A nanobody against a Dabb family protein

The binder covers a patch of a Dabb family protein from a Bacteroidales bacterium where a helix runs into a leucine-containing loop, with the exposed edge of a strand on one side and another helix on the other. All structures and binding effects described here are calculated, and none has been measured.

The target sequence is: MVRYCVMWKFKPSDGKTSKELAEDVKEKYESLLGLVPGLKSIEVGVNRNEGKTSYDAVMLADFDNWEALAAYKADTLRGNVIQYVKTIAEVRAKVEYER

The starting nanobody is: QVQLVESGGGVVQPGRSLRLSCAASGSVSSLDVMGWYRQAPGKQRELVASIRIASGITNYADSVKGRFTISRDNSKNTMYLQMNSLKPEDTAVYYCYAVEYLRSGGTIEIRDIYWGQGTQVTVSS

A model of the two together, with the target as the first chain:
């Protein structure tokens, strides 16, 4: 089992707050479940706290193995979500590990 | 258990339209995602379009964007694919597809995947 974790901080954009953008990102990523092969489970949490070191959202996704994660990273549907996120993300951080 | 039955396939000329229907029956209130896949001869099955039932969020393959529209009638548990400006490369068997999630706190997982038997769409001049 491989876990892929990504955190973002969003800049306000298109009349939306960073937390509203985080909710949009949550729906877009969670909608990939059942459409992208090898994505076994997902959660996107929207941070209810604010502060200089606080990020706005975290994605926690589980994959069967490293090959499944690699296929997810190359997937076109996931790629479309990334293209959107790149227009609104200020900071991005990630961790990948076996569990 | 959920059963999915497609209809509306056929033979049409390029540039014409077809509307596919997928009727869902059984424990349909448990479904989280519905969509359409297609498989052309000698090719792998590919996603065409999907809709997340609760939010209405849709996804489309790049090859069909602007031409195809997925929609759903919640009162009839029926999903539709409106296929406009059809091209020969759209020729395929189209499959209705549905996913049931398992929720554990904020985490979602796949509980079950359901497939229809397929409906043939042929676009030829």
């Amino acid at each position: 089992m491989v876990r892929y974790c990504v955190m973002w901080k969003f800049k306000p954009s298109d009349g939306k707050t960073s937390k509203e953008l985080a909710e949009d990102v949550k729906e877009k990523y969670e909608s990939l479940l059942g459409l992208v092969p090898g994505l076994k489970s997902i959660e996107v949490g929207v941070n209810r706290n604010e502060g200089k070191t606080s990020y706005d959202a975290v994605m926690l996704a589980d994959f069967d193995n490293w090959e499944a994660l690699a296929a997810y990273k190359a997937d076109t549907l996931r790629g479309n979500v990334i293209q959107y996120v790149k227009t609104i993300a200020e900071v991005r951080a990630k961790v990948e590990y076996e569990r | 258990q959920v059963q999915l039955v497609e209809s509306g396939g056929g033979v049409v000329q390029p540039g014409r339209s077809l509307r596919l229907s997928c009727a869902a029956s059984g424990s349909v209130s448990s479904l989280d995602v519905m969509g359409w896949y297609r498989q052309a001869p000698g090719k792998q099955r590919e996603l065409v379009a999907s809709i997340r039932i609760a939010s209405g969020i849709t996804n489309y393959a790049d090859s069909v964007k602007g031409r195809f529209t997925i929609s759903r009638d919640n009162s009839k548990n029926t999903m539709y694919l409106q296929m406009n400006s059809l091209k020969p490369e759209d020729t395929a068997v189209y499959y209705c597809y549905a996913v049931e999630y398992l929720r554990s706190g904020g985490t979602i997982e796949i509980r079950d995947i359901y497939w229809g038997q397929g409906t043939q769409v042929t676009v030829s001049s």

Residues are numbered sequentially along each chain, without an antibody numbering scheme.

At the start, the target's L33–G34–L35 loop lies at the centre of the interface. The binder meets it with framework L47, with S50 and N59 of CDR2, and with Y97, V99, Y101, I108 and I110 of CDR3. Binder R52 and I57 rest on the target helix at S31 and E27, while binder residues 107 to 109 follow the target strand from S41 to E43. Each mutant is made from the running best and compared with it.

1. The S55T swap in CDR2 leaves predicted binding essentially unchanged. Serine only grazes target E27, and threonine does the same. The added methyl group appears to have little to do at this rim of the interface, and the starting design remains the running best.

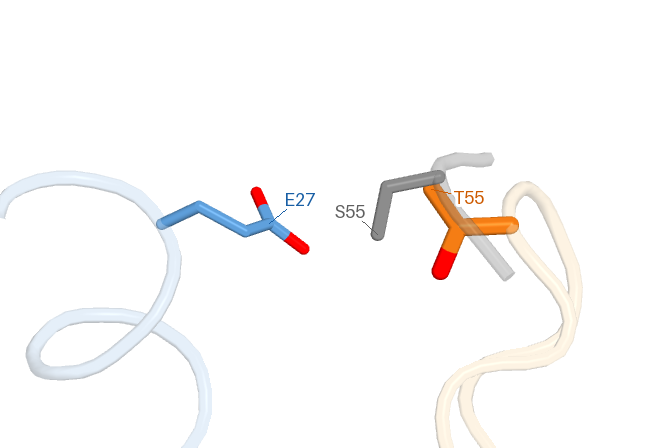
S55T beside target E27, with the old side chain in gray, the new one in orange and target residues in blue. Each close-up shows one of several predicted models, with close polar atoms joined by dashes; the description keeps to bonds found in a majority of the models.

2. With T107Y in CDR3, predicted binding is weaker. Threonine donates a hydrogen bond to target E43. Tyrosine gives that up, bonds to target R3 instead and lies across I42, E43 and L60. The wider contact apparently cannot replace a short hydroxyl side chain placed next to the carboxylate, so T107 stays.

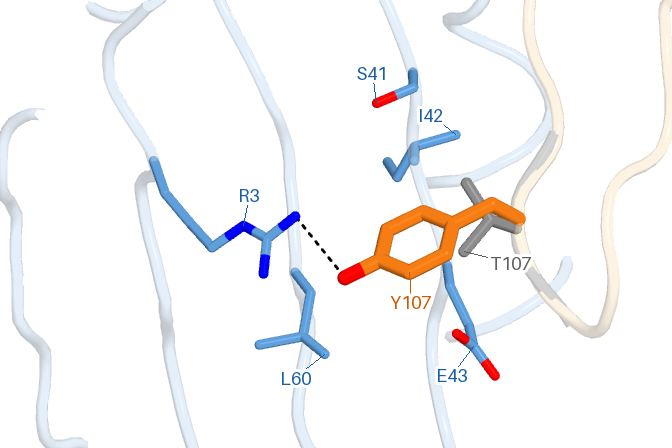
T107Y with target R3, S41, I42, E43 and L60.

3. S50L, in CDR2, is expected to hurt. Both side chains touch target L35. Elsewhere, binder R52 gains a hydrogen bond to target S31, but binder I108 loses its side-chain contact with target I42. Leucine against leucine sounds favorable, yet the extra bulk may disturb how the binder sits. Serine is kept.

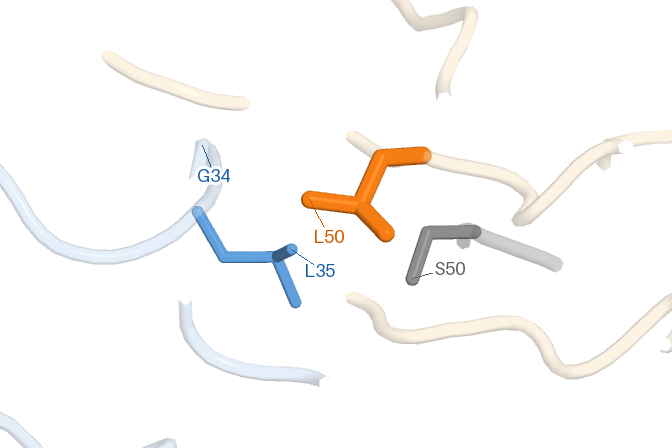
S50L with target G34 and L35.

4. For I110T in CDR3, the predicted effect is strongly negative. Isoleucine lies against target L33 and G34, whereas the threonine mutant cannot be placed reliably on the target at all. A smaller, polar side chain probably leaves this nonpolar spot poorly covered. The swap is dropped.

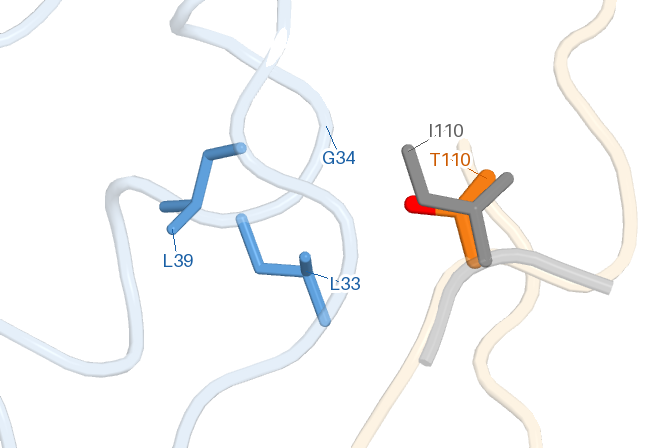
I110T with target L33, G34 and L39.

5. Computed binding stays about level with S55Q. Glutamine, though longer than serine, still just brushes target E27. A hydrogen bond appears between binder R52 and target S31 with no evident benefit. Position 55 seems tolerant of these polar side chains, and the running best stands.

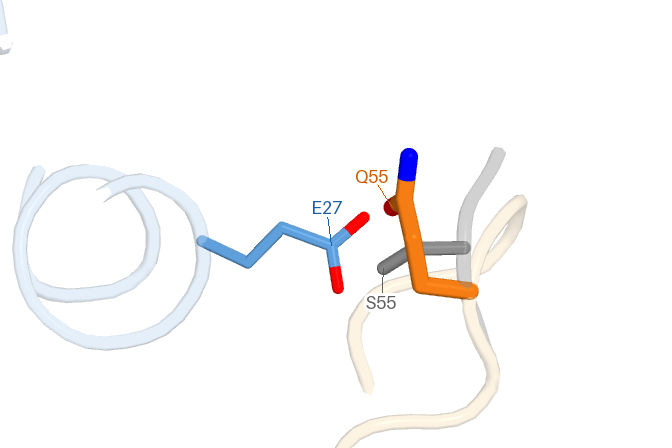
S55Q beside target E27.

6. This mutant combines V33I in CDR1, N59L and V99T, and computed binding goes down. Binder residue 33 shifts its faint contact from target L35 to target L33. Residue 59 leaves target L35 for S31, and residue 99 lets go of target G34, although binder Y97 now reaches L35. A looser hold on the central loop is a plausible cause, but the swaps cannot be judged separately. None is kept.

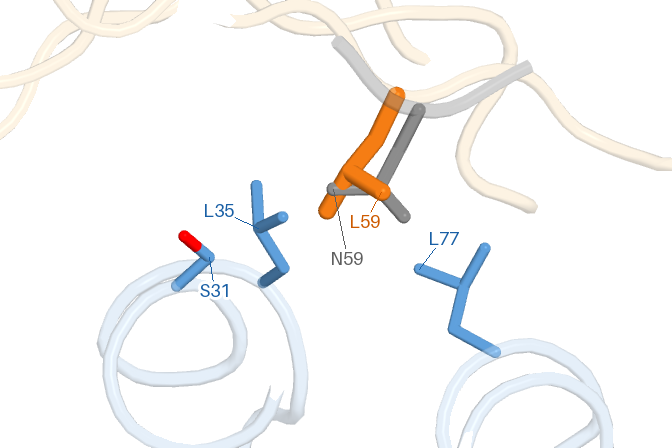
N59L with target S31, L35 and L77.

7. When A54R in CDR2 is paired with E109R in CDR3, predicted binding is improved. Residue 54 has no lasting contact with the target in either form, and residue 109 rests on target S41 in both, so the contacts do not explain the gain. Added positive charge might suit nearby acidic groups such as target D62, but that is conjecture. Both swaps enter the running best.

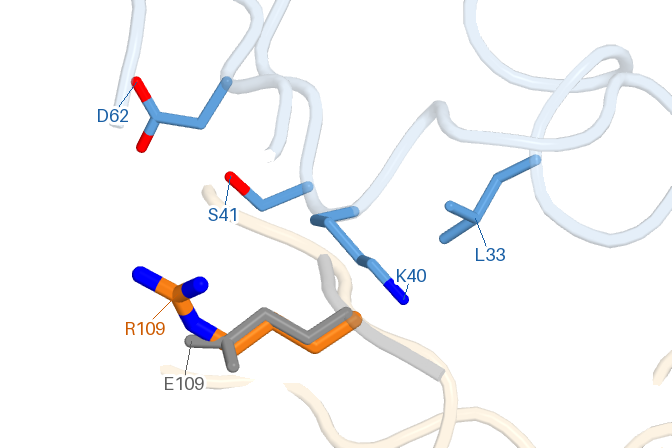
E109R with target L33, K40, S41 and D62.

8. V33L makes no appreciable difference to predicted binding. Binder leucine settles against target G34 and L35, where valine only skimmed L35. Binder R52 and I110 gain hydrogen bonds to the target backbone at S31 and K40, respectively. Meanwhile, binder L47 loses target L77, S50 loses L35 and I57 loses E27. Gains and losses seem to cancel, and the swap is not adopted.

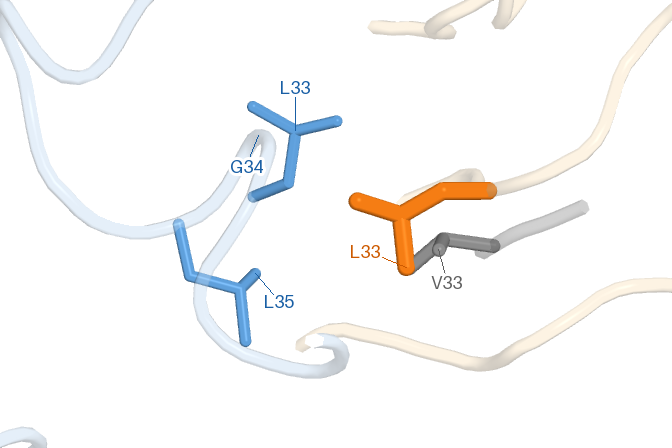
Binder V33L with target L33, G34 and L35.

9. Y101I, in CDR3, is expected to help. Isoleucine keeps the contact with target L33 but cannot make tyrosine's hydrogen bond to its backbone. The surroundings rearrange: binder V33 closes on target G34 and L35, and binder S50 bonds to the L35 backbone, while binder L47, I57 and N59 lose their contacts with target L77, E27 and L35, respectively. A closer fit around the loop may outweigh these losses. This mutant becomes the running best.

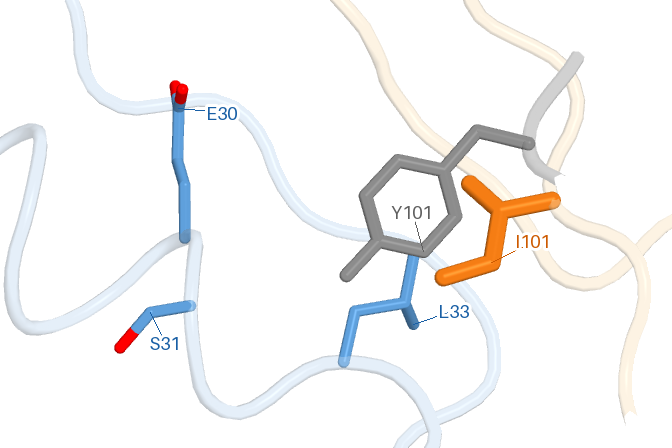
Y101I with target E30, S31 and L33.

10. Predicted binding is much weaker with I57A and T107I together. Binder I57 has been resting on target L35, and alanine falls short of the target. Isoleucine at 107 touches target E43 but has no hydroxyl to bond with it. Binder V33 and S50 also lose their recent gains, while Y97 and V99 engage target G34. Either swap could be responsible, and both are discarded.

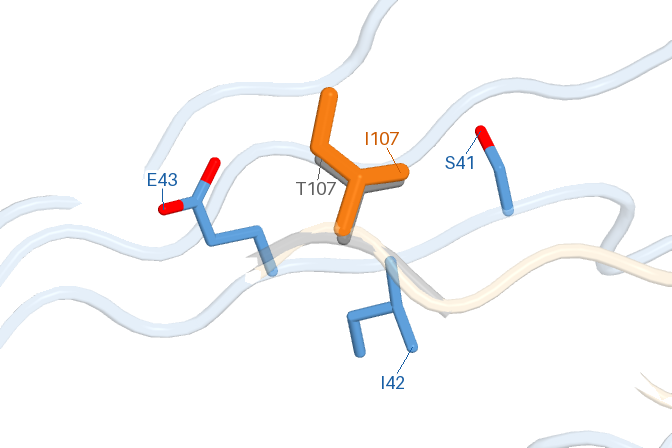
T107I with target S41, I42 and E43.

11. The next mutant carries S50T, Y97M and G106P, and computed binding goes down sharply. Threonine still touches target L35 but lacks serine's bond to its backbone. Methionine, like the tyrosine it replaces, hardly reaches target G34. Proline presses on target E43 and may restrict a CDR3 backbone that glycine left flexible. Binder R52 also loses its hold on target L33 and L35. Blame cannot be assigned to one swap, and the running best is unchanged.

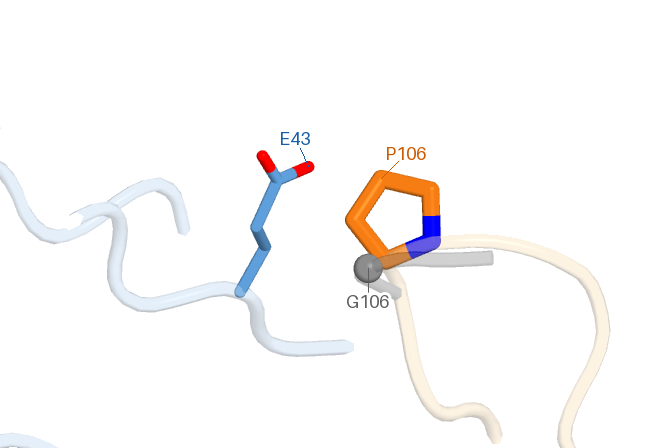
G106P beside target E43.

12. R52W, I57V and N59L, all in CDR2, have a strongly negative predicted effect. In the running best, R52 bonds to the target backbone at S31 and L33, I57 touches L35, and N59 bonds to D75 and the L35 backbone. The mutant has no dependable modelled position on the target. Replacing these polar groups with nonpolar ones, including a bulky tryptophan, may be more than the site tolerates. All are set aside.

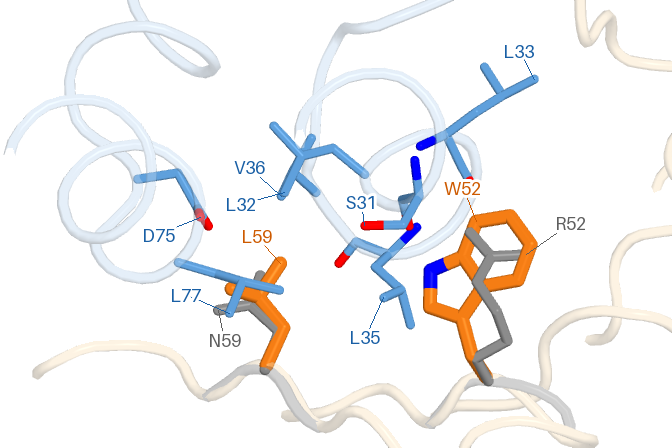
R52W and N59L, laid onto the earlier design's pose, with target S31, L32, L33, L35, V36, D75 and L77.

13. With V33L, R52T and the reversal I101Y, predicted binding is much stronger, and this becomes the running best. The binder shifts on the target. T52 sits against target S31 in place of arginine's backbone bonds, binder L33 touches target L35, and Y101 again bonds to the backbone of target L33. Binder L47 gains target L35 and L77, and S55 gains E27, while S50 and N59 lose their bonds to the L35 backbone. This mutant differs from mutant 8 only by R52T, which points to that swap in this background. The shorter side chain probably lets CDR2 settle against the helix.

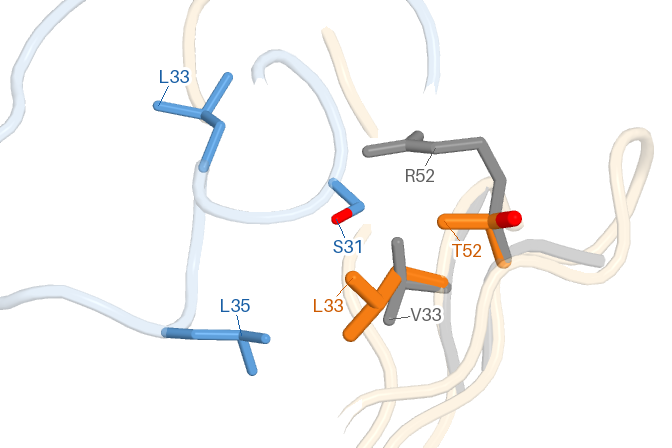
R52T and V33L, with the old binder laid onto the new pose, beside target S31, L33 and L35.

14. Predicted binding is reduced by T52S. Serine fails to keep threonine's contact with target S31, and binder framework K65 loses a hydrogen bond to target N80, though binder L33 gains target G34. Threonine's methyl group seems to fill a small gap against the helix, so T52 stays.

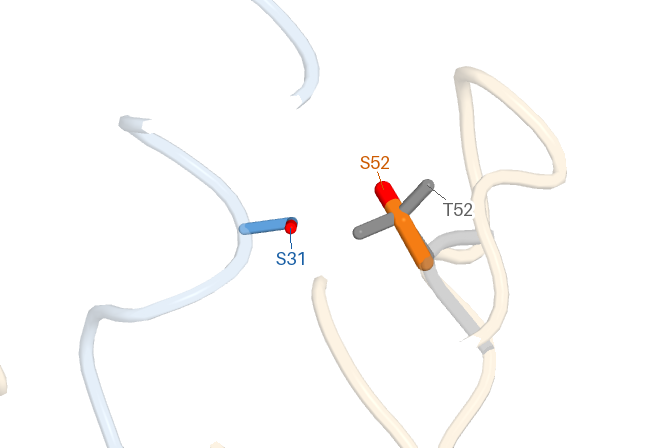
T52S beside target S31.

15. Combining S55G, Y97D and I108R is expected to hurt considerably. Glycine loses target E27, and aspartate loses tyrosine's bond to the backbone of target G34. Arginine keeps the main-chain hydrogen bond with target I42 and the contact with target L33, but not isoleucine's side-chain contacts with E30 and I42. Charged groups probably fit poorly around this largely nonpolar centre, although no swap is tested alone. The mutant is dropped.

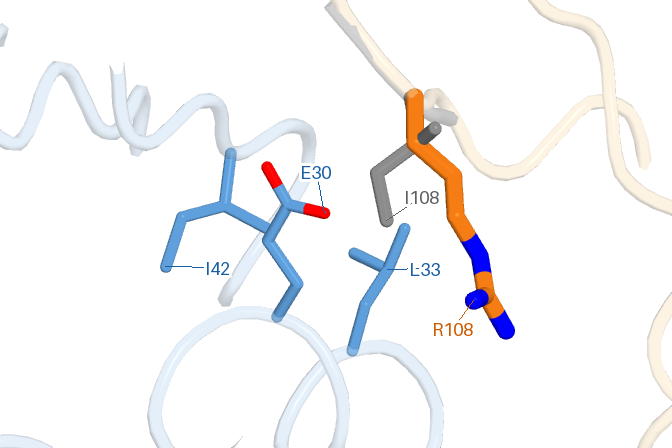
I108R with target E30, L33 and I42.

16. For S55G, I57L and Y101R together, computed binding falls steeply. Glycine scarcely reaches target E27, and leucine keeps target E27 and K28 but loses S31. Arginine still touches target L33 and bonds to the backbone of both L33 and S31. However, binder N59 and K65 lose their bonds to target S31 and N80. A weaker hold on the helices may outweigh arginine's extra bonding, but the individual effects are unresolved. None of the swaps is carried forward.

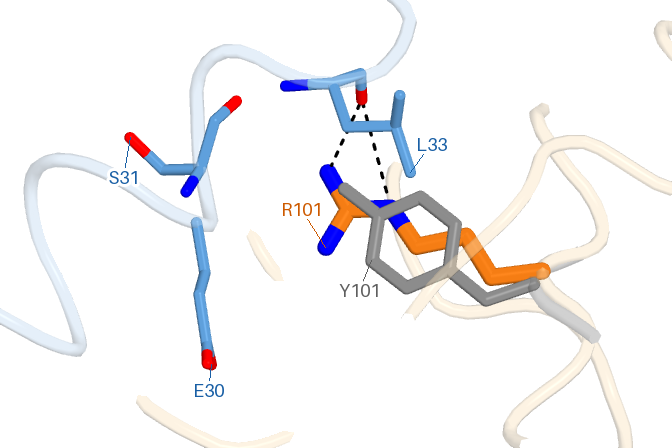
Y101R with target E30, S31 and L33.

17. The predicted effect of I57Q is negative. Isoleucine spans target E27, K28 and S31, while glutamine retains only E27. Although these target residues are polar, their carbon atoms offer a surface that a branched nonpolar side chain seems to cover better. I57 remains.

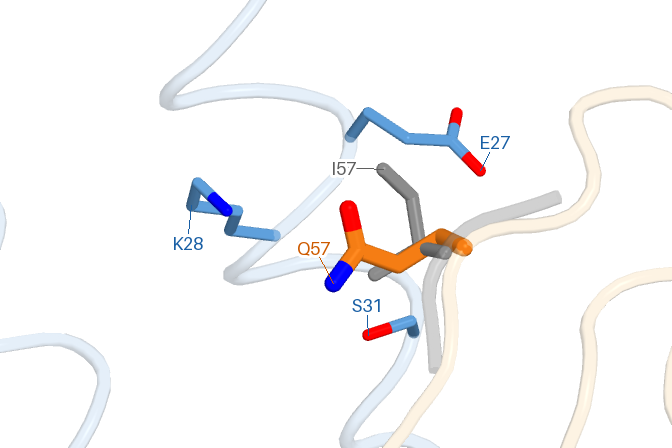
I57Q with target E27, K28 and S31.

18. T52Y with T107K leaves predicted binding greatly reduced. Tyrosine stays on target S31 and bonds to its backbone, but binder S55 loses target E27 and I57 loses K28 and S31, as though the ring pushes CDR2 away. Lysine trades threonine's bond with target E43 for a salt bridge with D62, which brings it near the like charges of target R3 and R99. Crowding and repulsion may both contribute, and neither swap is kept.

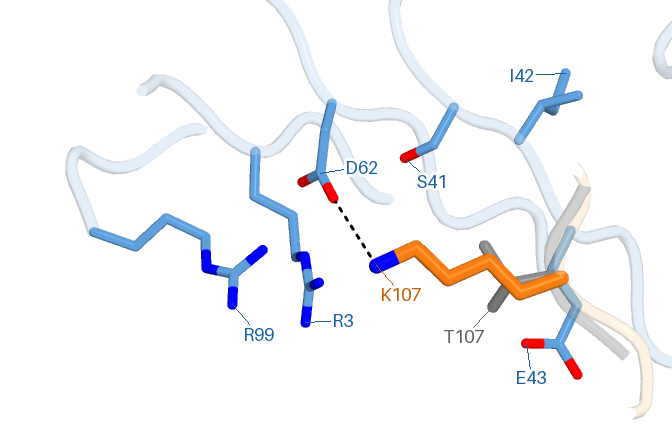
T107K with target R3, S41, I42, E43, D62 and R99.

The overall best is mutant 13, which differs from the start by V33L, R52T, A54R and E109R. Its predicted binding is much stronger than the starting design's, and its interface is modelled with confidence.

Its sequence is: QVQLVESGGGVVQPGRSLRLSCAASGSVSSLDLMGWYRQAPGKQRELVASITIRSGITNYADSVKGRFTISRDNSKNTMYLQMNSLKPEDTAVYYCYAVEYLRSGGTIRIRDIYWGQGTQVTVSS

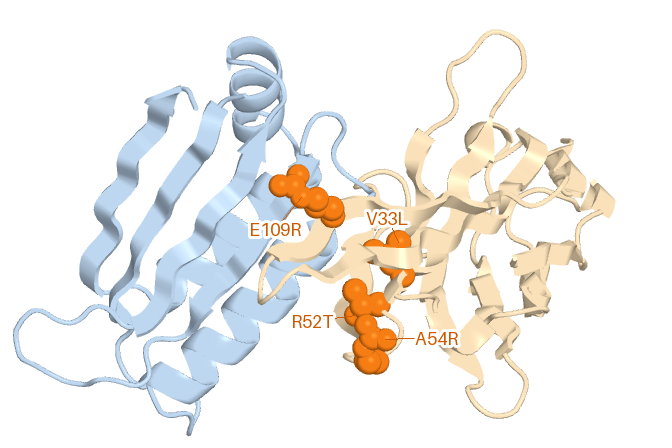
The whole final complex, with the target in pale blue, the binder in pale orange and the side chains that differ from the start as orange spheres.

The predictions favor nonpolar cover for the target's L33–G34–L35 loop, supplied by binder L33, L47, I108 and I110, with a small serine at 50. Binder Y97 and Y101 add hydrogen bonds to the loop's backbone, although isoleucine at 101 does well in a different arrangement. Along the target helix from E27 to S31, the preference is for compact, branched side chains, T52 and I57, with N59 bonding to S31. Along the target strand, I108 pairs main chain to main chain with I42, and T107 offers a hydroxyl to E43. The arginines at 54 and 109 are favored as a pair, for reasons that remain unclear.

The best-supported things to avoid are threonine at binder position 110, leucine at 50, tyrosine at 107, serine at 52 and glutamine at 57. Combined mutants also caution against aromatic bulk at 52, charges at 97 and 108, and a lysine at 107 near the target's arginines. Extra contacts alone do not ensure stronger predicted binding here, because a swap can gain them locally while loosening the fit elsewhere.